User: The target is a CHC2-type zinc finger protein from Eubacteriales.

Target sequence: MYGDIYSRIKETLTMADVAARYGFEVNRSGDMLCPFHNDSEPSLHVYPGSRGWWCFVCNEGGTVIDFVAKLFNINTRQAAIRIDNDFALGLSTEKPDRAAVSKELQRRRKEQAELAAYRADYDAKCREAYLIRSALKPPPDSPLWGEYAALLGRLDYLDNYYFTQNKWR

Starting antibody Fv, with heavy (HC) and light (LC) chains each numbered sequentially: VH: QVQLQESGPGLVKPSQTLSLTCSFSGFSLSTSPRVVGWIRQPSGKGLEWLAHILYNGVTHYNPSLKSRLTISKDTSKNQVSLKITSVTAADTAVYFCAHREKKGPAFDYWGQGTLVTVSS VL: DIQMTQSTSSLSASVGDRVTITCRASQSVEDFLNWYQQKPGKAVKLLIYYTDELESGVPSRFSGSGSGTDYTLTISSLQQEDFATYFCQQAYRNPPTFGQGTKLEIK

This is the structural model for those sequences.
């Protein structure tokens, strides 16, 4: 019985069942917004039947158990226990770790807010670099060379420091 | 009707940068959820995944090679480029580019491959 | 990295034979296992994805099976055009990794 909880879950539940239980909308193509990266377009594919999921942006997939483990940042044993309890499958008498799940949900909200702020700043920096690259080179004796050199210095900072030192790279 | 074709230098000297280009047709790497990746095969050996780039600009690299690899795309030309810095004889291989769709992790269309030899 | 092992590097068979090619992973790959065919001078061809799903245009004599760490590709009645090298590839964890190949030769 004990070694069978993982198999029993995979045989009993579809990824669509699990997605619905935890509040994810799966569209007609079988795709949903991925909770594992900041996603503005559905990038996680939900396979039918006893299969799992694949996110083409994360380049990662797994079983329904892997999904719950990753969603709540818990190990696969705790994920199986959570699923068993949440779906009332009756496969184990163990209780899920509620504190770990709550902590992970709070961390995710914070990380999503940080990533959204980063994306807005990154887009602004990309627009700035584009405008600098589009700037007209002054004639050789122009008084504008000081200002042009400052733009090139700013571009060098963006290309060689900002874009290369980013933790979201 | 997806087609991909690799082009490269054929011969590269040690310590130089290897530049490869994948030209493709039958899909766009700008608006639909597609992936182009690079896989290599040293002579008489297995395949090694190197990197890939998505339609939205996201990249992933083989961790063992990440410091030497850069993948980029030019969607207006339907091209993907790979650069490998500081090459050695171990980088001698046939280099393939390959396509992947959203629904699965498999590379469904491959180019013919281009041989790159790293030699003095 | 997940290591993919094809224990047989070369296999001899005759037209009409039933052929099986095996692939073993260093840890469970949870059915995220693909099979490819490679012929000299030709593009690599996807045959099977997700253990047992036949790619469009691939003849029905090809089938895949397996679970966990052990996977097989089966050709039910070998044809002249099936002599090639066959690779498995796991897509469960990054980086994607390939077996070293099994060359299928004419007996």
């Amino acid at each position: 019985m004990y070694g069978d909880i993982y198999s029993r879950i995979k045989e009993t539940l579809t990824m669509a069942d699990v997605a619905a239980r935890y509040g994810f909308e799966v569209n007609r193509s079988g795709d949903m917004l991925c909770p594992f990266h900041n996603d503005s377009e559905p990038s996680l594919h939900v396979y039918p039947g006893s299969r799992g999921w694949w996110c083409f942006v994360c380049n990662e997939g797994g079983t329904v158990i892997d999904f719950v483990a990753k969603l709540f940042n818990i190990n696969t044993r705790q994920a199986a226990i959570r699923i068993d309890n949440d779906f009332a499958l009756g496969l184990s008498t163990e209780k899920p770790d509620r504190a770990a799940v709550s902590k992970e949900l709070q961390r995710r909200r914070k990380e999503q807010a940080e990533l959204a702020a980063y994306r807005a700043d990154y887009d602004a920096k990309c627009r700035e670099a584009y405008l600098i690259r589009s700037a007209l080179k002054p004639p050789p004796d122009s008084p504008l060379w000081g200002e042009y050199a400052a733009l090139l210095g700013r571009l060098d900072y963006l290309d060689n420091y900002y874009f290369t030192q980013n933790k979201w790279r | 009707q997806v087609q991909l074709q690799e082009s490269g230098p054929g011969l590269v000297k040690p310590s130089q940068t290897l530049s490869l280009t994948c030209s493709f047709s039958g899909f766009s790497l700008s608006t639909s959820p597609r992936v182009v990746g690079w896989i290599r095969q040293p002579s008489g050996k297995g395949l090694e995944w190197l990197a890939h780039i998505l339609y939205n600009g996201v990249t992933h690299y083989n961790p063992s090679l990440k410091s030497r690899l850069t993948i980029s795309k030019d969607t207006s030309k339907n091209q993907v480029s790979l650069k490998i810095t500081s090459v050695t004889a171990a980088d001698t291989a046939v280099y393939f580019c390959a396509h992947r769709e959203k629904k699965g992790p498999a590379f469904d269309y491959w180019g013919q491959g281009t041989l790159v030899t790293v030699s003095s | 990295d997940i290591q993919m092992t094809q224990s047989t590097s070369s296999l001899s068979a005759s037209v009409g034979d039933r052929v099986t090619i095996t692939c073993r992973a260093s840890q469970s790959v949870e059915d995220f296992l693909n099979w490819y065919q490679q012929k000299p001078g030709k593009a690599v061809k996807l045959l099977i994805y997700y253990t047992d799903e036949l790619e469009s245009g691939v003849p029905s004599r090809f089938s895949g099976s397996g679970s966990g760490t052990d996977y097989t590709l089966t050709i039910s009645s070998l044809q002249q055009e099936d002599f090639a090298t066959y690779f498995c590839q796991q897509a469960y964890r990054n980086p994607p990794t390939f077996g070293q190949g099994t060359k299928l030769e004419i007996k």

Model: All structures and changes in binding discussed here are computed predictions, not measurements.

User: What does HC V58L/K102F do?

Model: Predicted binding is sharply reduced. HC Lys102 starts with a salt bridge to target Asp31, a hydrogen bond to the Pro42 backbone and contact with Phe56, while HC Val58 only grazes target Val57. The variant cannot be placed reliably. Phenylalanine cannot supply lysine's charge, a plausible cause, though the swaps are not separated.

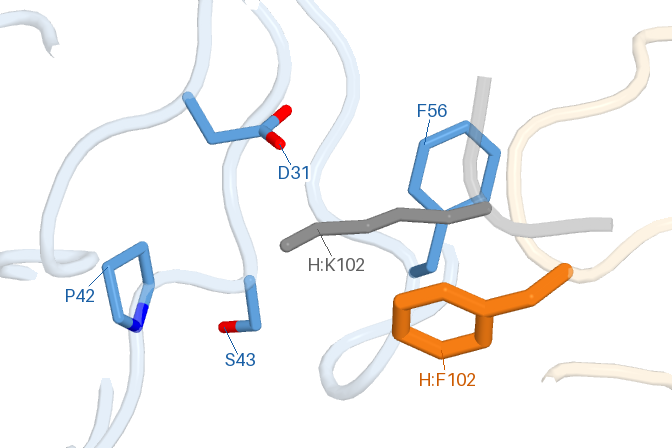
HC K102F near target Asp31, Pro42 and Phe56, with the old side chain gray, the new one orange and target residues blue. Dashes in these pictures mark polar contacts in a single prediction; the text follows the consensus of the predictions, so the two can differ.

User: And HC L54F with LC R93G?

Model: The modelled interaction gets much weaker, leaving no trustworthy pose. In the reference, still the starting design, HC Leu54 rests against target Phe56 and Val57, and LC Arg93 pairs with target Asp66. Glycine cannot form that salt bridge, and phenylalanine may crowd the leucine's site.

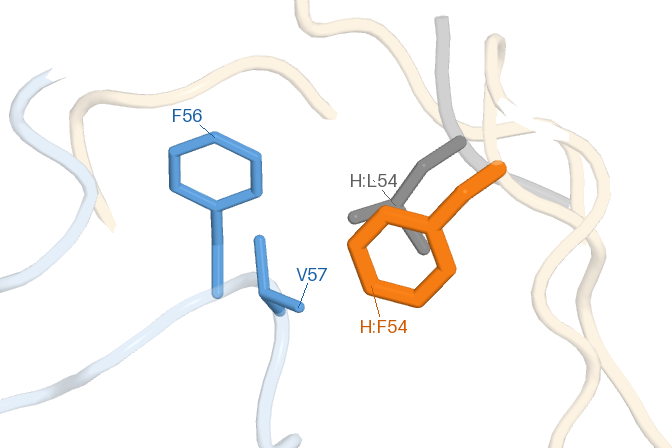
HC L54F beside target Phe56 and Val57.

User: How about HC Y55F with LC F32D?

Model: Predicted binding drops steeply, and the new contacts are uncertain. HC Tyr55 loses the hydroxyl that could bond to target Glu41. LC Phe32, which covers target Trp54, Gly61 and Gly62, becomes a carboxylate that is probably costly to bury there.

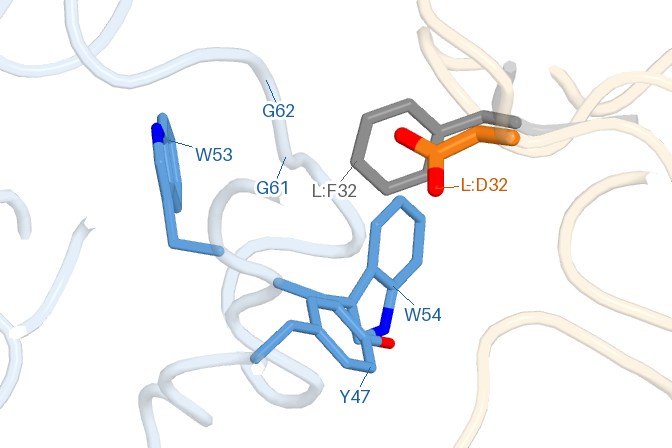
LC F32D laid onto the reference pose, near target Trp54, Gly61 and Gly62.

User: What happens with HC T59K and LC P96H?

Model: The modelled interaction gets stronger, making this the reference. LC His96 lies against target Trp54, where proline has no lasting contact. HC position 59 has no steady partner before or after. The added ring contact may help, but either swap could be responsible.

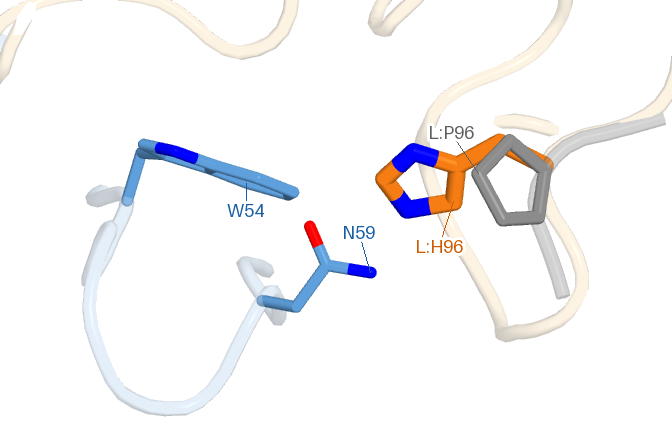
LC P96H beside target Trp54 and Asn59.

User: And HC R100Q with LC F32P?

Model: Predicted binding is greatly reduced, with no dependable pose. In the reference, HC Arg100 hydrogen-bonds to target Asn59 and the Phe56 backbone, which the shorter glutamine may not reach. Proline removes the LC Phe32 ring from target Trp54, Gly61 and Gly62, and could distort its loop.

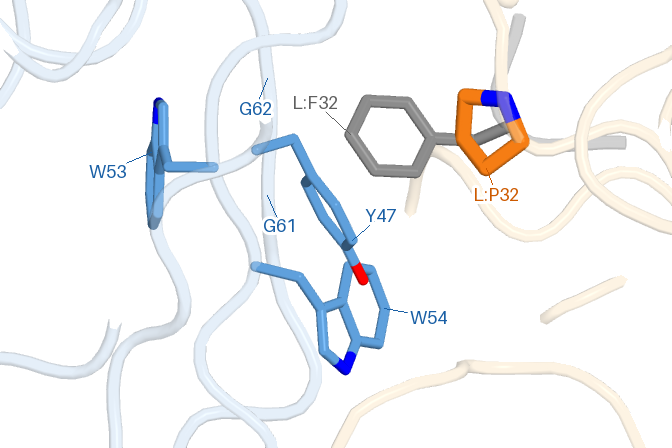
LC F32P near target Trp54, Gly61 and Gly62.

User: What about HC L29F/E101G?

Model: Predicted binding is improved, and both swaps join the reference. Neither original residue holds the target steadily. Afterwards HC Phe29 still does not, and HC Gly101 merely brushes target Phe56, so contacts explain little. Removing a charge or freeing the backbone might help CDR-H3 settle.

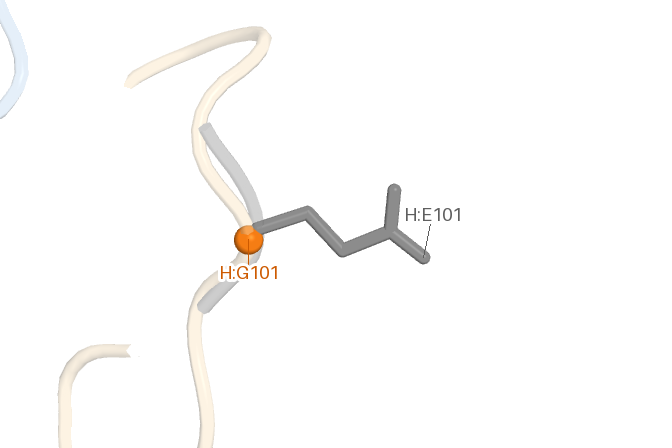
HC E101G, with no target residue close enough to draw.

User: How does LC N94T/H96P fare?

Model: The modelled interaction gets weaker. LC Asn94 hydrogen-bonds to both the backbone and side chain of target Asn59, which threonine hardly reaches. LC Pro96 gives up the contact with target Trp54. A new bond from HC His52 to target Asn59 apparently fails to compensate.

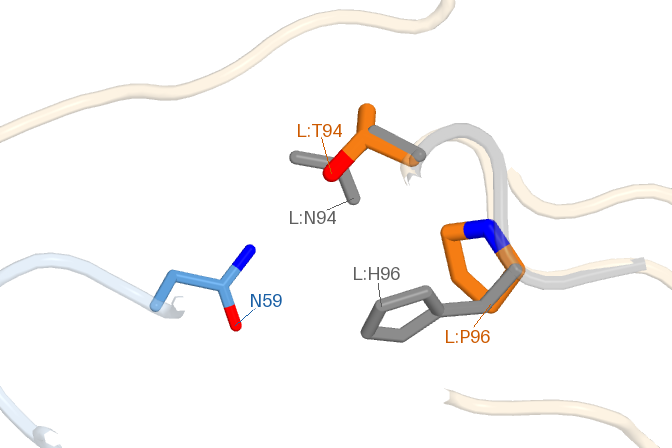
LC N94T/H96P near target Asn59, with the old binder laid onto the new pose.

User: And LC T51A/H96W?

Model: Predicted binding is reduced. LC Ala51 loses only a faint touch on target Arg51. LC Trp96 keeps the contact with target Trp54 and reaches Asn59, but the hydrogen bonds from LC Asn94 to that asparagine disappear, as does one from LC Tyr50 to target Gly52. The larger ring may displace a better polar partner.

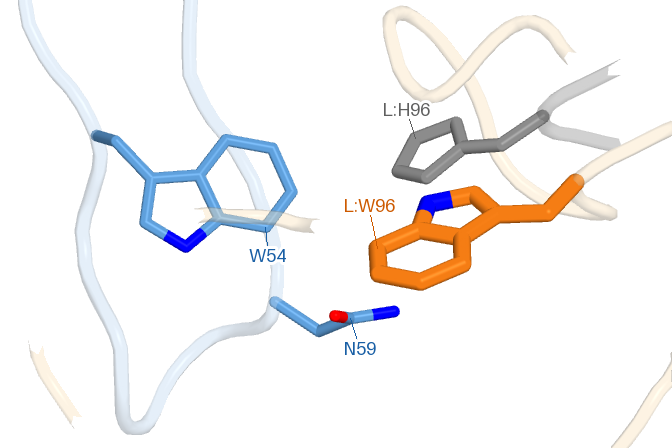
LC H96W beside target Trp54 and Asn59.

User: What does the trial of LC Y50V/Y92H show?

Model: A much weaker modelled interaction. LC Val50 still meets target Tyr47 and Arg51 but lacks the tyrosine's hydrogen bonds to Arg51 and Gly52. LC His92 bonds to the target's Gly61 backbone instead of Asp66, and leaves Gly62. Both tyrosines may offer a reach that smaller residues lack.

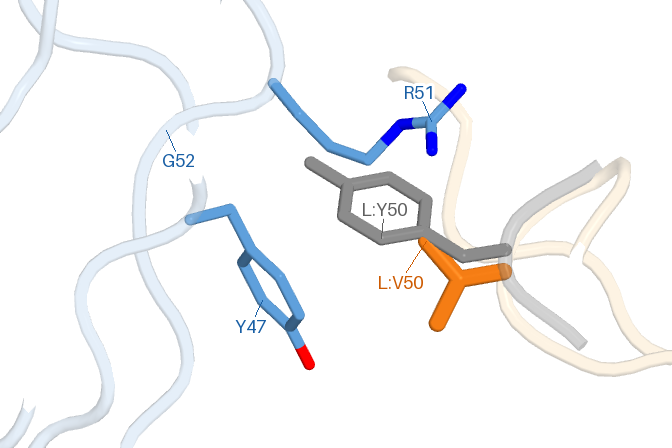
LC Y50V near target Tyr47, Arg51 and Gly52.

User: What about HC K103G with LC H96P?

Model: Predicted binding falls far below the reference. The backbone hydrogen bond from HC Lys103 to target Tyr47 gives way to glancing contacts with His45 and Tyr47, perhaps because glycine loosens the loop. LC position 96 lets go of target Trp54, and LC Asp31 loses its salt bridge to target Arg51.

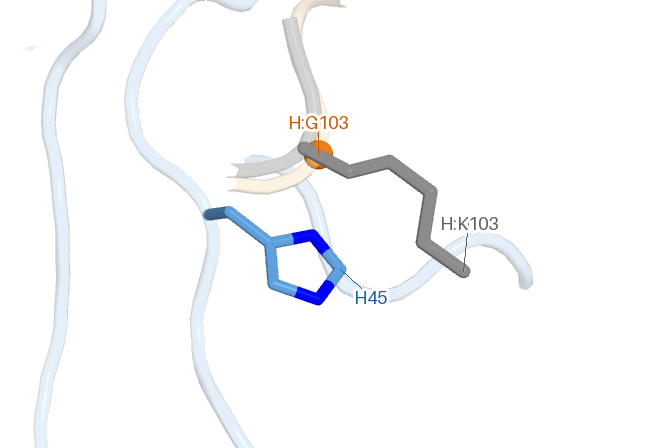
HC K103G near target His45.

User: And HC A106S with LC H96P?

Model: Predicted binding is improved, so this becomes the reference. HC position 106 has no steady contact either way, and LC Pro96 again leaves target Trp54. Elsewhere, HC Val35 and HC Arg100 replace HC Pro33 and HC Tyr55 against target Phe56, while HC Lys102 gains target His45. Serine may reshape CDR-H3 indirectly, and LC His96 is evidently dispensable in this setting.

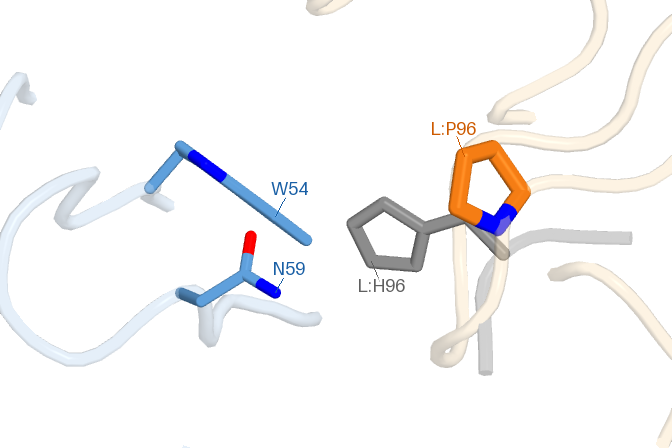
LC H96P beside target Trp54 and Asn59.

User: How about HC V35A with LC E30A?

Model: The modelled interaction gets far weaker. HC Ala35 still touches target Phe56, as valine does. LC Ala30 loses the salt bridge to target Lys10 and keeps only a trace of the Thr63 contact. That makes the missing glutamate the likelier cause, though it is not isolated.

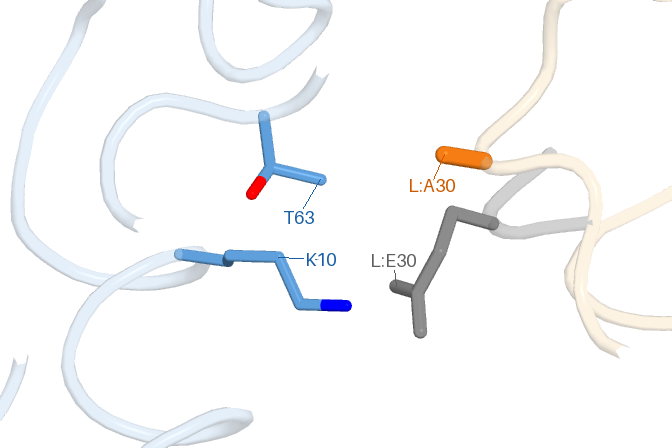
LC E30A near target Lys10 and Thr63.

User: What happens with HC L54F/R100I?

Model: Predicted binding is heavily reduced, and no convincing pose emerges. Both original residues lean on target Phe56, with HC Leu54 also against Val57. A rigid ring and a branched isoleucine may fit poorly here, which suggests that hydrophobicity alone is not enough.

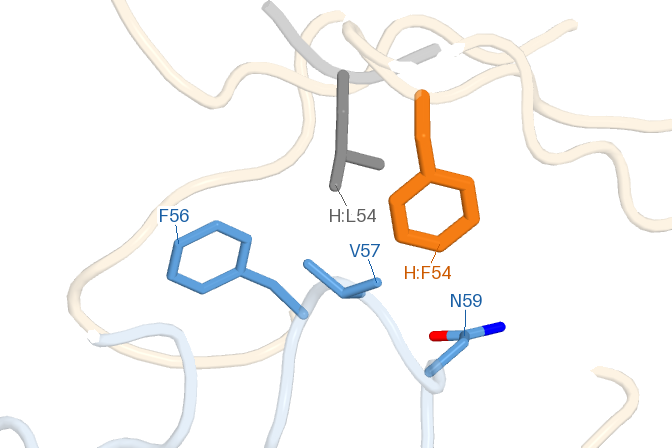
HC L54F near target Phe56, Val57 and Asn59.

User: And LC E30D/N94T?

Model: The modelled interaction is much weaker, with the pose unresolved. Aspartate keeps the charge of LC Glu30 but is one carbon shorter, and may fall short of target Lys10. Threonine lacks the amide that suits LC Asn94 to target Asn59. Either loss could matter.

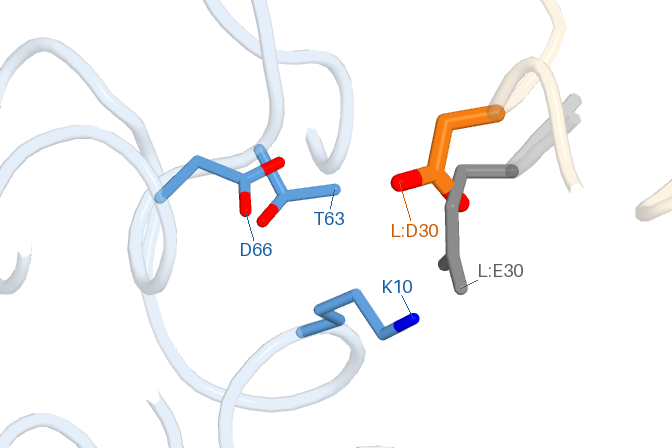
LC E30D near target Lys10, Thr63 and Asp66.

User: What does HC H60Q/K103L do?

Model: It reduces predicted binding greatly. In the reference, HC His60 hydrogen-bonds to the target's Val57 backbone and sits against Asn59, while HC Lys103 now only skims target Tyr47. Glutamine may not reproduce the ring's geometry, but without a reliable pose the cause stays open.

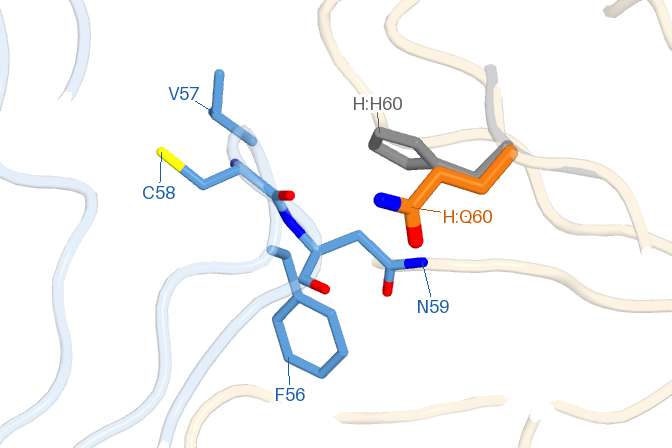
HC H60Q laid onto the reference pose, near target Val57, Cys58 and Asn59.

User: How about HC V58I/H60P?

Model: The modelled interaction gets much weaker. HC Ile58 makes fuller contact with target Val57 than valine does. HC Pro60 stays against target Asn59 but cannot donate histidine's hydrogen bond to the Val57 backbone, and HC Arg100 slips off target Phe56. These losses seem to outweigh the added contact.

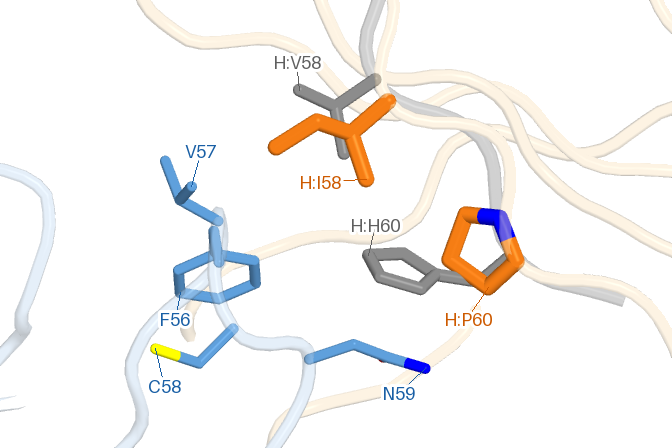
HC V58I/H60P near target Phe56, Val57 and Asn59.

User: And HC L54E/G101E?

Model: Predicted binding is sharply reduced, with no credible placement. HC Glu54 would put a charge where leucine meets the hydrophobic target Phe56 and Val57. HC Glu101 restores a side chain where glycine brushes that same Phe56. Both could be unfavorable.

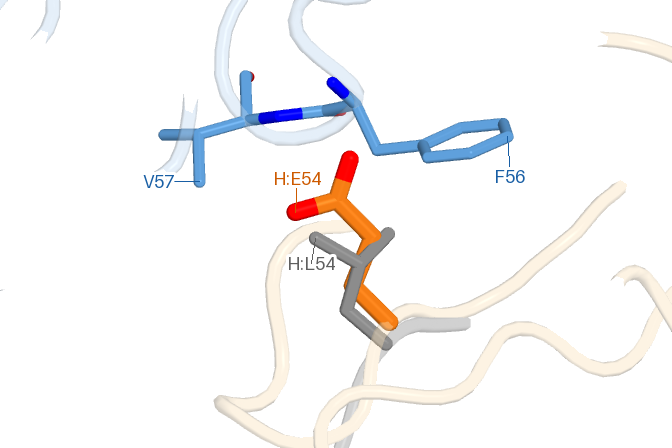
HC L54E laid onto the reference pose, beside target Phe56 and Val57.

User: Which design comes out best overall?

Model: The one carrying HC L29F/T59K/E101G/A106S, with LC back at its starting sequence. Its predicted binding is greatly improved over the start, and its interface is modelled with confidence. None of the new residues makes a firm target contact, so their benefit is probably indirect.

Its sequence: VH: QVQLQESGPGLVKPSQTLSLTCSFSGFSFSTSPRVVGWIRQPSGKGLEWLAHILYNGVKHYNPSLKSRLTISKDTSKNQVSLKITSVTAADTAVYFCAHRGKKGPSFDYWGQGTLVTVSS VL: DIQMTQSTSSLSASVGDRVTITCRASQSVEDFLNWYQQKPGKAVKLLIYYTDELESGVPSRFSGSGSGTDYTLTISSLQQEDFATYFCQQAYRNPPTFGQGTKLEIK

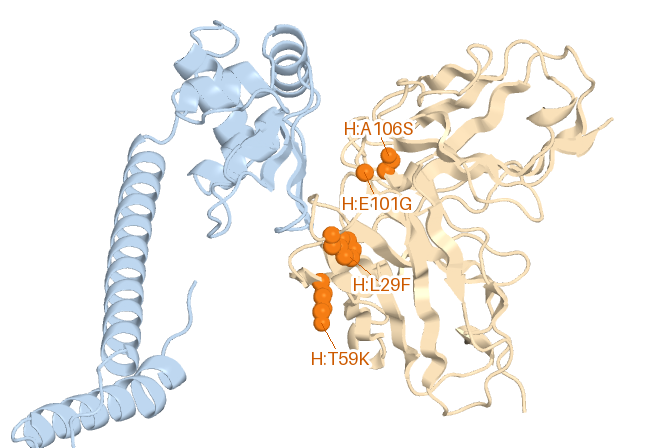
The whole final complex, with the target pale blue, the binder pale orange and side chains that differ from the start as orange spheres.

User: What does this target want from a binder?

Model: The predictions favor snug nonpolar contact around target Trp54, Phe56 and Val57, supplied by HC Val35, Leu54 and Pro105, with HC Arg100 alongside. They also favor aromatic rings at LC positions 32, 50 and 92, against target Tyr47, Arg51 and Gly62.

Around these, they favor long, complementary charged side chains: HC Lys102 for target Asp31, LC Glu30 for target Lys10, LC Glu53 for target Arg51 and LC Arg93 for target Asp66. Hydrogen bonds complete the fit, from LC Asn94 to target Asn59, HC His60 to the target's Val57 backbone and HC Tyr55 to target Glu41.

Because every trial pairs two swaps, single-position rules remain inferences. The predictions argue against shortening or neutralizing salt-bridge partners, removing hydrogen-bonding groups, replacing LC Phe32 with aspartate or proline, and adding bulk or charge at HC position 54. They favor keeping the direct contacts and adjusting the residues that support them.